Q: What is the target, and where do the results come from?

A: It is a contact-dependent growth inhibition system immunity protein from Actinomycetes, possibly one domain of it. Immunity proteins of this kind protect cells from the toxins of neighbouring bacteria. Structures and binding verdicts alike are computed here, not measured.

Q: These are the starting sequences, each numbered sequentially along the chain shown.
Target: MTAAPDPRRSVEQLTRSHWPDPPPGATRLVTVAHALRRRPVGELTVEQLRLLIGQRIDLPHLLPLALRVLRADPLAEGDLYPGDLLAAVLRCTAEDWSGCPGAEAEVRELARTSGIRP
Starting binder, a nanobody: QVQLQESGGGLEQAGDSLRLSCAASGLTFSTSAMGWFRQAPGKEREFVAYINWDDGRTYYTNSVKGRFTISRDNAKNTVYLQMNSLKPEDTAVYYCARGGSGIYGRLAEWAEYWGQGTQVTVSS

Predicted starting complex, target first:
Amino acid sequence: MTAAPDPRRSVEQLTRSHWPDPPPGATRLVTVAHALRRRPVGELTVEQLRLLIGQRIDLPHLLPLALRVLRADPLAEGDLYPGDLLAAVLRCTAEDWSGCPGAEAEVRELARTSGIRP
Amino acid sequence: QVQLQESGGGLEQAGDSLRLSCAASGLTFSTSAMGWFRQAPGKEREFVAYINWDDGRTYYTNSVKGRFTISRDNAKNTVYLQMNSLKPEDTAVYYCARGGSGIYGRLAEWAEYWGQGTQVTVSS
Repeated sequence: MTAAPDPRRSVEQLTRSHWPDPPPGATRLVTVAHALRRRPVGELTVEQLRLLIGQRIDLPHLLPLALRVLRADPLAEGDLYPGDLLAAVLRCTAEDWSGCPGAEAEVRELARTSGIRP
Repeated sequence: QVQLQESGGGLEQAGDSLRLSCAASGLTFSTSAMGWFRQAPGKEREFVAYINWDDGRTYYTNSVKGRFTISRDNAKNTVYLQMNSLKPEDTAVYYCARGGSGIYGRLAEWAEYWGQGTQVTVSS
């Protein structure tokens, strides 16, 4: 289907959407999210991918990447428990999937066969 | 030029152990992540394990957790895969690969360099 994105590119580069620097006093979550958007996507850990998806950041690029990880290992684990990435993806809403045709059905099938719940 | 050479494959019985080695040349290991993939006949190449060079963290596909251990030796520019409690399902050609850290090490399409592979066969 579509060629995989260059793993050396960040989400900021892929979206061409440059967030201004976090304001002074920004929370750690805000500061981390800004930093992760500038990190090459191939260098994101499973936990960092889980974090961005949980914050609903740049889902049209991050959900397909998460699916590539989950096809290979539906029980891929960030910092919480085996399958915590899939659980985070399962919490996405219909609006979140609008940029990712067919992905919701695939994710539900992976969850069904692996026993993972949101 | 980067070259990766696997060794240590062989025929084992279920329950046995085997250690694979991957010798690298033509690069500095201090800036790379290294990993192992495997390919059974008629299947796609799948992720097994990788190690981040920066922090030494290791990651495994779920089916090998607790049985396989990835490690490296900087002085020898070598990455190892210790495979304990082998099962017939572990039968495959095992490939060493080099790429970036993070999820980059989990996705075969993002590996920059591959070894030639070493056959591991586990009989019941």
Which part of the target is the site?

A: Helical residues Val41, Gly42, Glu43, Val46, Leu49, Leu65, Arg68, Val69 and Ala72, with nearby loops that include Ala4, Pro5, Pro7, Leu44, Thr45 and Asp73. It is largely greasy, with some charges. The binder reaches it mainly through CDR3, its longest variable loop, helped by framework residues such as Asn62 and Lys65.

Q: True or false: relative to the starting design, Ile103Leu in CDR3 would favor binding.

A: True, and by a large predicted margin, so Leu103 is carried forward. Ile103 packs on the target's Gly42, Val46, Leu65 and Val69; Leu103 packs on Leu44 and Leu65. Both pair backbone to backbone with Gly42 and Leu44. As the two side chains match in size and greasiness, their different branching probably matters, though the contacts don't explain so large a gain.

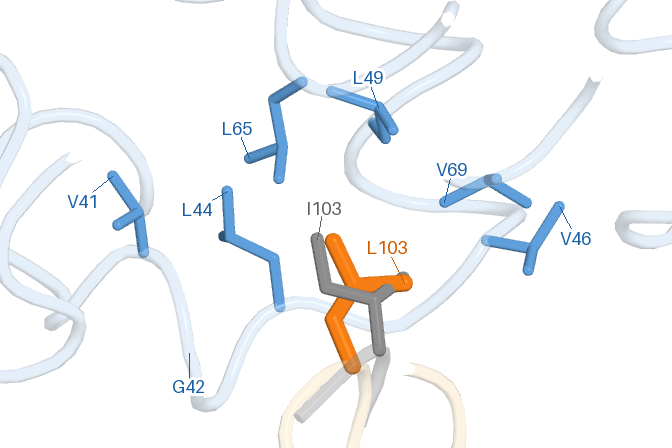
Close-up of Ile103Leu, with the old side chain gray, the new one orange and target residues including Val46, Leu65 and Val69 blue. The close-ups each come from a single predicted structure, whose polar contacts are dashed; the discussion ignores those that don't recur across predictions.

Q: Next, Trp110Tyr, also in CDR3. Is it a better binder, a worse one, or equivalent?

A: Worse, by a large predicted margin; Trp110 stays. In the current lead it packs on the target's Ala4, Pro5, Pro7, Val41, Gly42 and Leu65, and its side chain hydrogen-bonds to the backbone of Pro5. The model finds no dependable pose with Tyr110. A likely reason is that tyrosine, though aromatic, is smaller and covers less of this greasy patch.

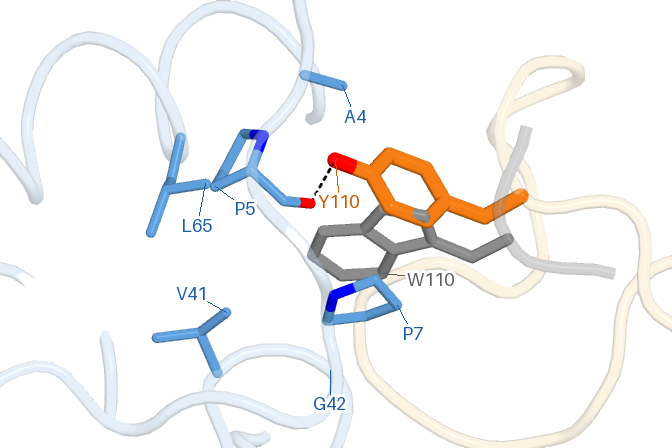
Close-up of Trp110Tyr beside the target's Pro5, Pro7, Val41 and Leu65.

Q: Take Leu107Phe, further along the same loop. Does binding drop?

A: Yes, it is predicted to drop sharply, and Leu107 is kept. That leucine packs on the target's Arg68 and Val69. Phe107 leaves the model without a pose to trust, so its own contacts can't be read. The bulkier ring may simply not fit.

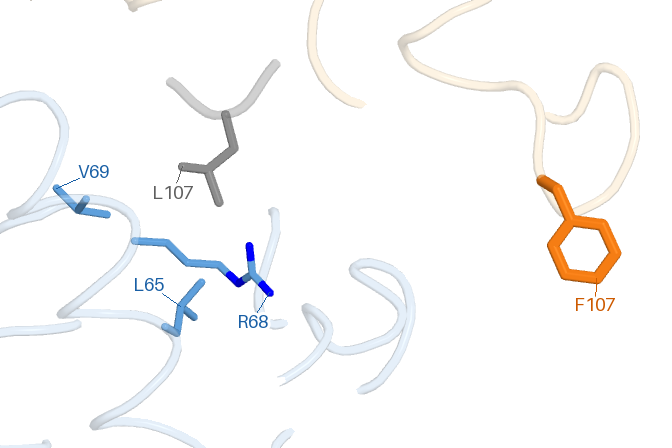
Close-up of Leu107Phe, laid onto the earlier design's pose, near the target's Leu65, Arg68 and Val69.

Q: Then go smaller. True or false: Leu107Ala would favor binding.

A: False; it is predicted to disfavor binding strongly, so the current lead is unchanged. Alanine has little side chain to offer where Leu107 packs on the target's Arg68 and Val69, which plausibly accounts for the loss. Again no reliable pose emerges.

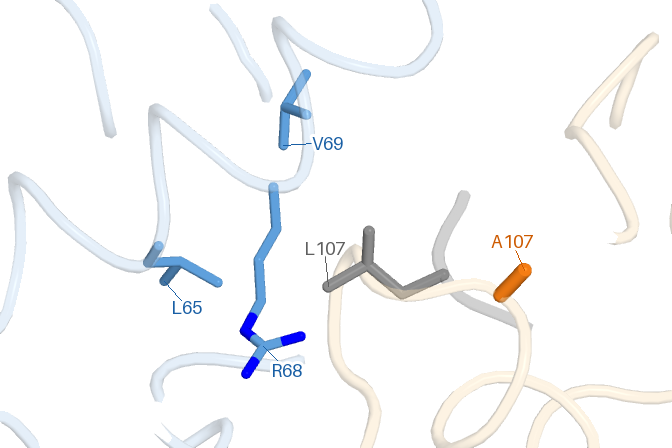
Close-up of Leu107Ala, laid onto the earlier design's pose, near the target's Leu65, Arg68 and Val69.

Q: How does a group compare: Tyr59Ala + Gly102Leu + Leu107Val + Glu109Leu?

A: It is a far worse binder by prediction, and none of it is kept. Tyr59, in CDR2, and Gly102 touch the target only lightly, near Thr45 and along Gly42 to Leu44. Leu107 packs on Arg68 and Val69, while Glu109 packs on Ala4 and forms a salt bridge with Arg68. An uncharged Leu109 cannot keep that bridge, which may contribute, but the new pose is unreliable and the substitutions can't be separated.

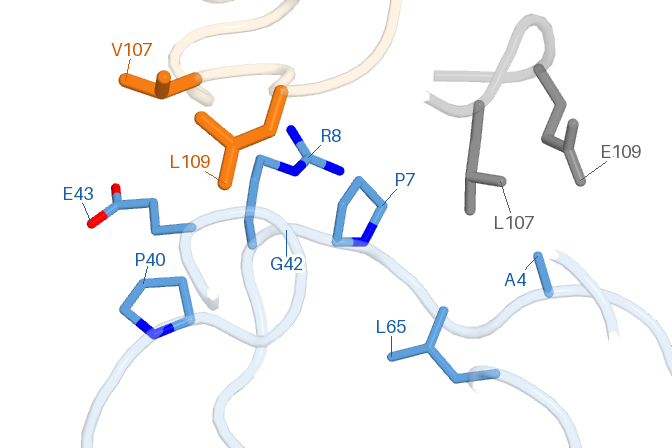
Close-up of Leu107Val and Glu109Leu, laid onto the earlier design's pose, near the target's Ala4, Pro7, Arg8 and Leu65.

Q: Consider Arg106Asn alone, in CDR3. Does binding to the target drop?

A: Yes, steeply, according to the prediction, so Arg106 remains. It packs on the target's Val46 and forms a salt bridge with Asp73. Asparagine is shorter and uncharged: it cannot make the bridge and probably packs less well too. The model gives no clear pose to check this against.

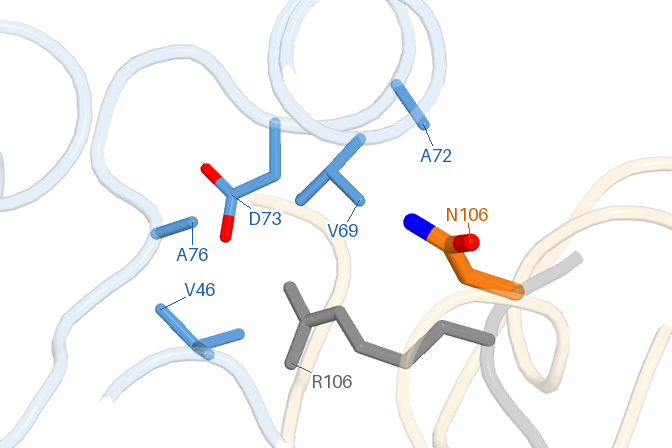
Close-up of Arg106Asn near the target's Val46, Val69, Ala72 and Asp73.

Q: True or false: Thr31His, in CDR1, would favor binding.

A: False; binding is predicted to be essentially unaffected, and Thr31 stays. Neither side chain has a steady contact with the target, which fits the flat result.

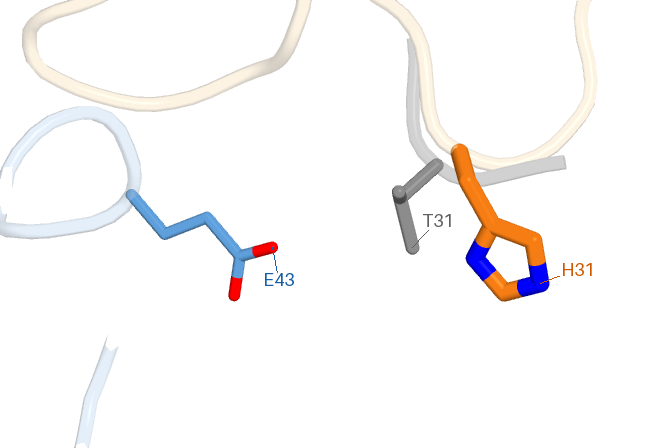
Close-up of Thr31His, with the target's Glu43 drawn.

Q: What about Tyr104Met in CDR3: better, worse or equivalent?

A: Better, by a plain predicted margin, and Met104 joins Leu103 in the current lead. Both side chains pack on the target's Pro7 and Gly42, and the backbone pairing with Gly42 survives. Tyr104 also packs on Glu43, which Met104 does not, so the listed contacts don't explain the improvement.

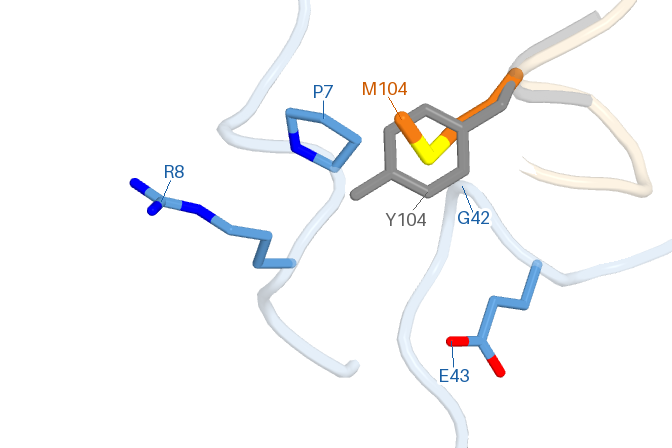
Close-up of Tyr104Met near the target's Pro7, Arg8, Gly42 and Glu43.

Q: With that background, try Leu107Phe again. Does binding drop?

A: Yes, it is expected to drop by a wide margin, and Leu107 stays. This time there is a pose: Phe107 packs on the target's Leu65 and Arg68 but leaves Val69. Around it, Asn62 loses its packing on Leu75 and its backbone hydrogen bond to Asp73, while Lys65 swaps a salt bridge with Glu77 for one with Asp73. Thr61 gains a hydrogen bond to the backbone of Ala72, and Arg106 packs on Val69. The larger ring probably forces some of this rearrangement.

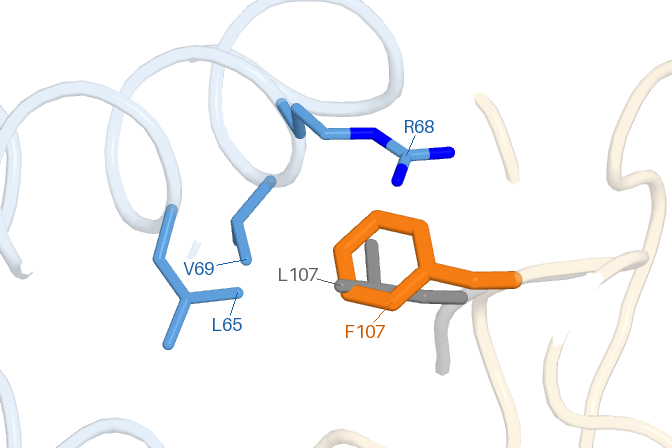
Close-up of Leu107Phe, modelled on the Met104 design, near the target's Leu65, Arg68 and Val69.

Q: True or false: the group Ser101Gly + Gly102Asn + Met104Tyr + Arg106Tyr would favor binding.

A: True, by a plain predicted margin, and all four are carried forward. Asn102 replaces light contacts with packing on the target's Glu43, Leu44 and Thr45, and its side chain hydrogen-bonds to the backbone of Glu43. Tyr106 gives up the salt bridge with Asp73 but packs on Val46, Val69 and Ala72. Tyr104 keeps the contacts Met104 has, and Gly101 still only grazes Gly42. Nearby, Leu103 adds packing on Thr45 and Val46, Thr61 bonds to the backbone of Ala72, and Lys65 loses its bridge to Glu77. Broader packing may outweigh the lost charge pairs, but no single substitution can take the credit.

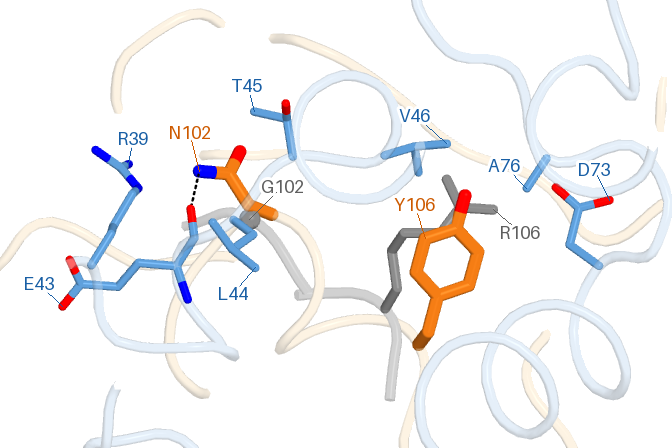
Close-up of Arg106Tyr and Gly102Asn near the target's Glu43, Leu44, Thr45, Val46 and Asp73.

Q: Now Trp110Tyr on this new lead. Better, worse or equivalent?

A: Much worse, by prediction, so Trp110 stays. Tyr110 still packs on the target's Ala4, Pro7, Gly42 and Leu65 and still bonds to the backbone of Pro5, but no longer packs on Pro5. Leu103 loses its backbone pairing with Leu44 and its packing on Gly42, though it gains Leu65; Tyr104 loses its backbone pairing with Gly42. Tyr106 gains a hydrogen bond to Asp73. Tyrosine's smaller size is again the likely root.

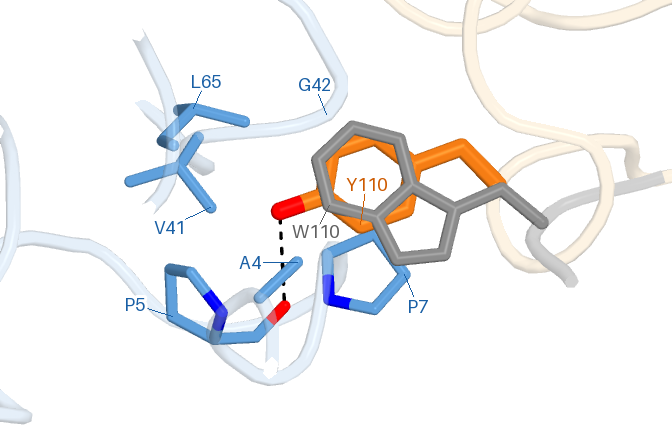
Close-up of Trp110Tyr, modelled on the Asn102 and Tyr106 design, near the target's Ala4, Pro5, Pro7 and Leu65.

Q: Judge the group Asn102Phe + Tyr106His + Glu109Asp + Trp110Phe. Does binding drop?

A: Yes, a large drop is predicted, and the current lead stands. The side chains of Asn102 and Trp110 hydrogen-bond to the target's backbone at Glu43 and Pro5; phenylalanine can do neither, a possible factor. Tyr106's packing and Glu109's salt bridge with Arg68 are also put at risk. With no trustworthy pose, the blame can't be divided.

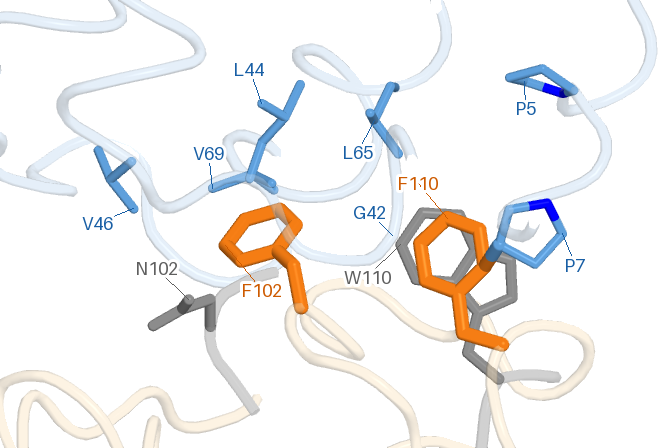
Close-up of Asn102Phe and Trp110Phe near the target's Pro5, Pro7, Leu44 and Leu65.

Q: True or false: Leu103Ile, on its own, would favor binding.

A: False; it is predicted to disfavor binding strongly, so Leu103 stays. Ile103 keeps packing on the target's Gly42, Leu44 and Val46, and gains Leu65 and Val69, but loses Thr45, Leu49 and the backbone pairing with Gly42. Tyr106 trades its packing on Val46 for a hydrogen bond to Asp73. With size and greasiness matched, side-chain branching is the likely difference.

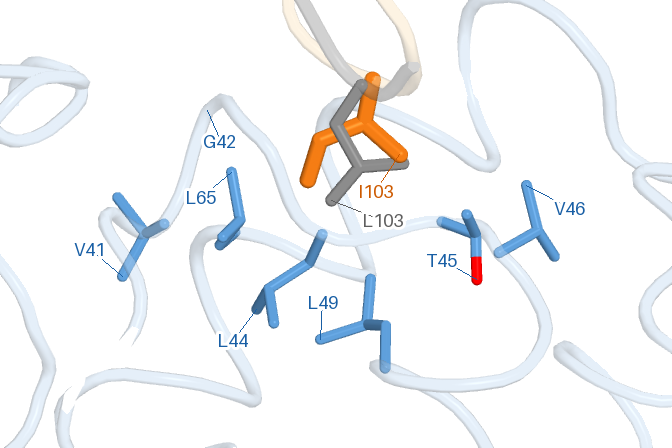
Close-up of Leu103Ile near the target's Gly42, Leu44, Thr45, Val46 and Leu49.

Q: How does Leu103Phe + Tyr106Trp + Leu107Glu + Trp110Thr rate?

A: As a far worse binder in the prediction; nothing is carried forward. Leu103 and Tyr106 both pack on the target's Val46, Leu107 on Arg68, and Trp110 across the Ala4 to Pro7 stretch and Leu65. Threonine is far too small to replace tryptophan's coverage, which probably hurts, but the pose is unresolved and the other changes may hurt as well.

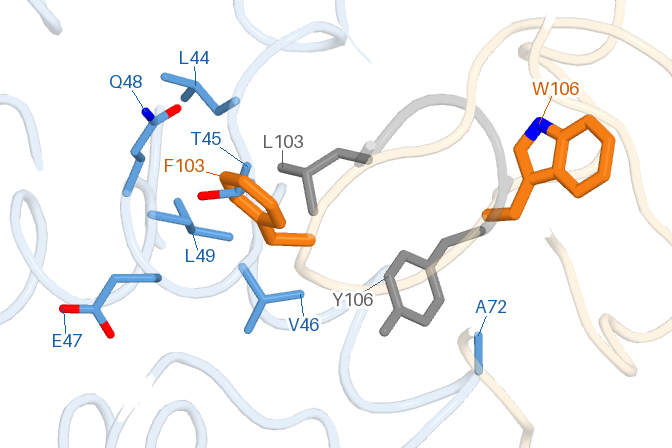
Close-up of Leu103Phe and Tyr106Trp, laid onto the earlier design's pose, near the target's Leu44, Val46, Leu49 and Ala72.

Q: And Gly101Arg + Asn102Val + Leu103Asp + Tyr104Trp: does binding drop?

A: Yes, heavily, as modelled, and the current lead is retained. Leu103 sits against the target's Leu44, Val46 and Leu49, where a charged aspartate is a poor match, a plausible contributor. Valine also cannot make Asn102's side-chain hydrogen bond to Glu43's backbone. No firm pose shows how the four combine.

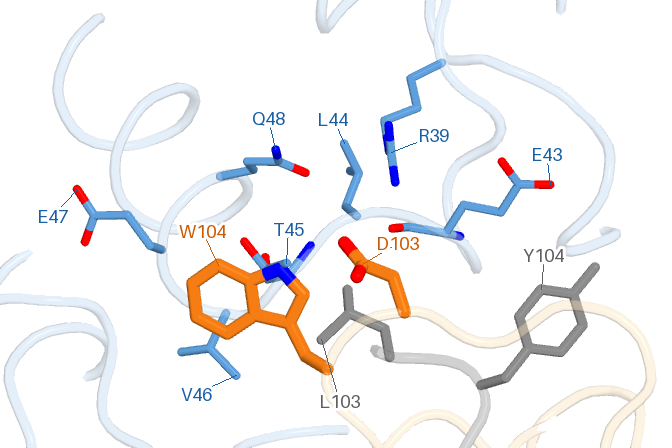
Close-up of Leu103Asp and Tyr104Trp, laid onto the earlier design's pose, near the target's Glu43, Leu44, Thr45 and Val46.

Q: True or false: Arg57Leu + Tyr59Thr + Leu103Tyr + Tyr106Glu would favor binding.

A: False; it is predicted to disfavor binding by a large margin, so all four are dropped. Arg57 only brushes the target's Thr45, and Tyr59 has no steady contact. Leu103 and Tyr106 are more engaged, and a charged Glu106 suits the greasy Val46, Val69 and Ala72 poorly, which may contribute. The pose is too uncertain to say more.

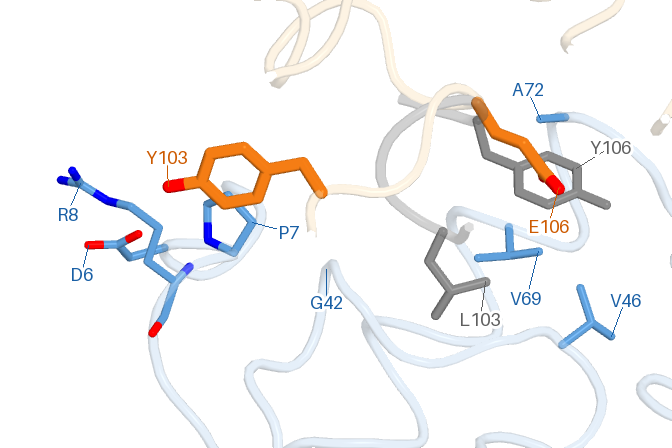
Close-up of Leu103Tyr and Tyr106Glu, laid onto the earlier design's pose, near the target's Pro7, Val46, Val69 and Ala72.

Q: Which design ends up best overall?

A: The one from the step that brings in Asn102 and Tyr106. Against the start it carries Ser101Gly, Gly102Asn, Ile103Leu and Arg106Tyr, with position 104 back to tyrosine, and it is predicted to bind far better.
Final binder: QVQLQESGGGLEQAGDSLRLSCAASGLTFSTSAMGWFRQAPGKEREFVAYINWDDGRTYYTNSVKGRFTISRDNAKNTVYLQMNSLKPEDTAVYYCARGGGNLYGYLAEWAEYWGQGTQVTVSS

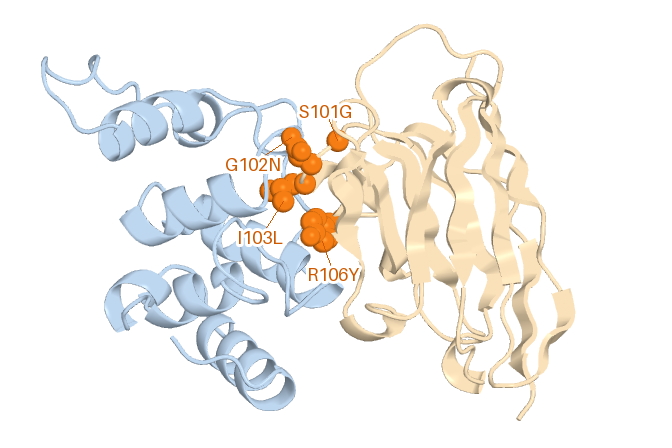
The whole final complex, target pale blue and binder pale orange, with side chains that differ from the start as orange spheres.

Q: So what does this target want from a binder?

A: The predictions favor a CDR3 that lays greasy and aromatic side chains over the site. Position 103 wants leucine: exchanges with isoleucine, tested alone in both directions, agree. Position 110 wants tryptophan, since tyrosine alone fails in two backgrounds. Position 107 wants leucine; phenylalanine and alanine each do far worse alone.

Position 106 needs reach. Arginine serves in the earlier designs and tyrosine in the best one, while asparagine alone does badly. Position 104 accepts tyrosine or methionine, both keeping the backbone pairing with Gly42. Asn102 looks useful for its bond to Glu43's backbone, and Glu109 for its salt bridge with Arg68, but both were changed only in groups, so their individual worth is unproven. Position 31 seems to matter little.

What to avoid is trimming Trp110 or resizing Leu107. Charge at 103 or 106 facing the greasy patch is a more tentative warning: aspartate and glutamate there appear only in failing groups, and Arg106 shows that a long, positively charged side chain can work beside Asp73.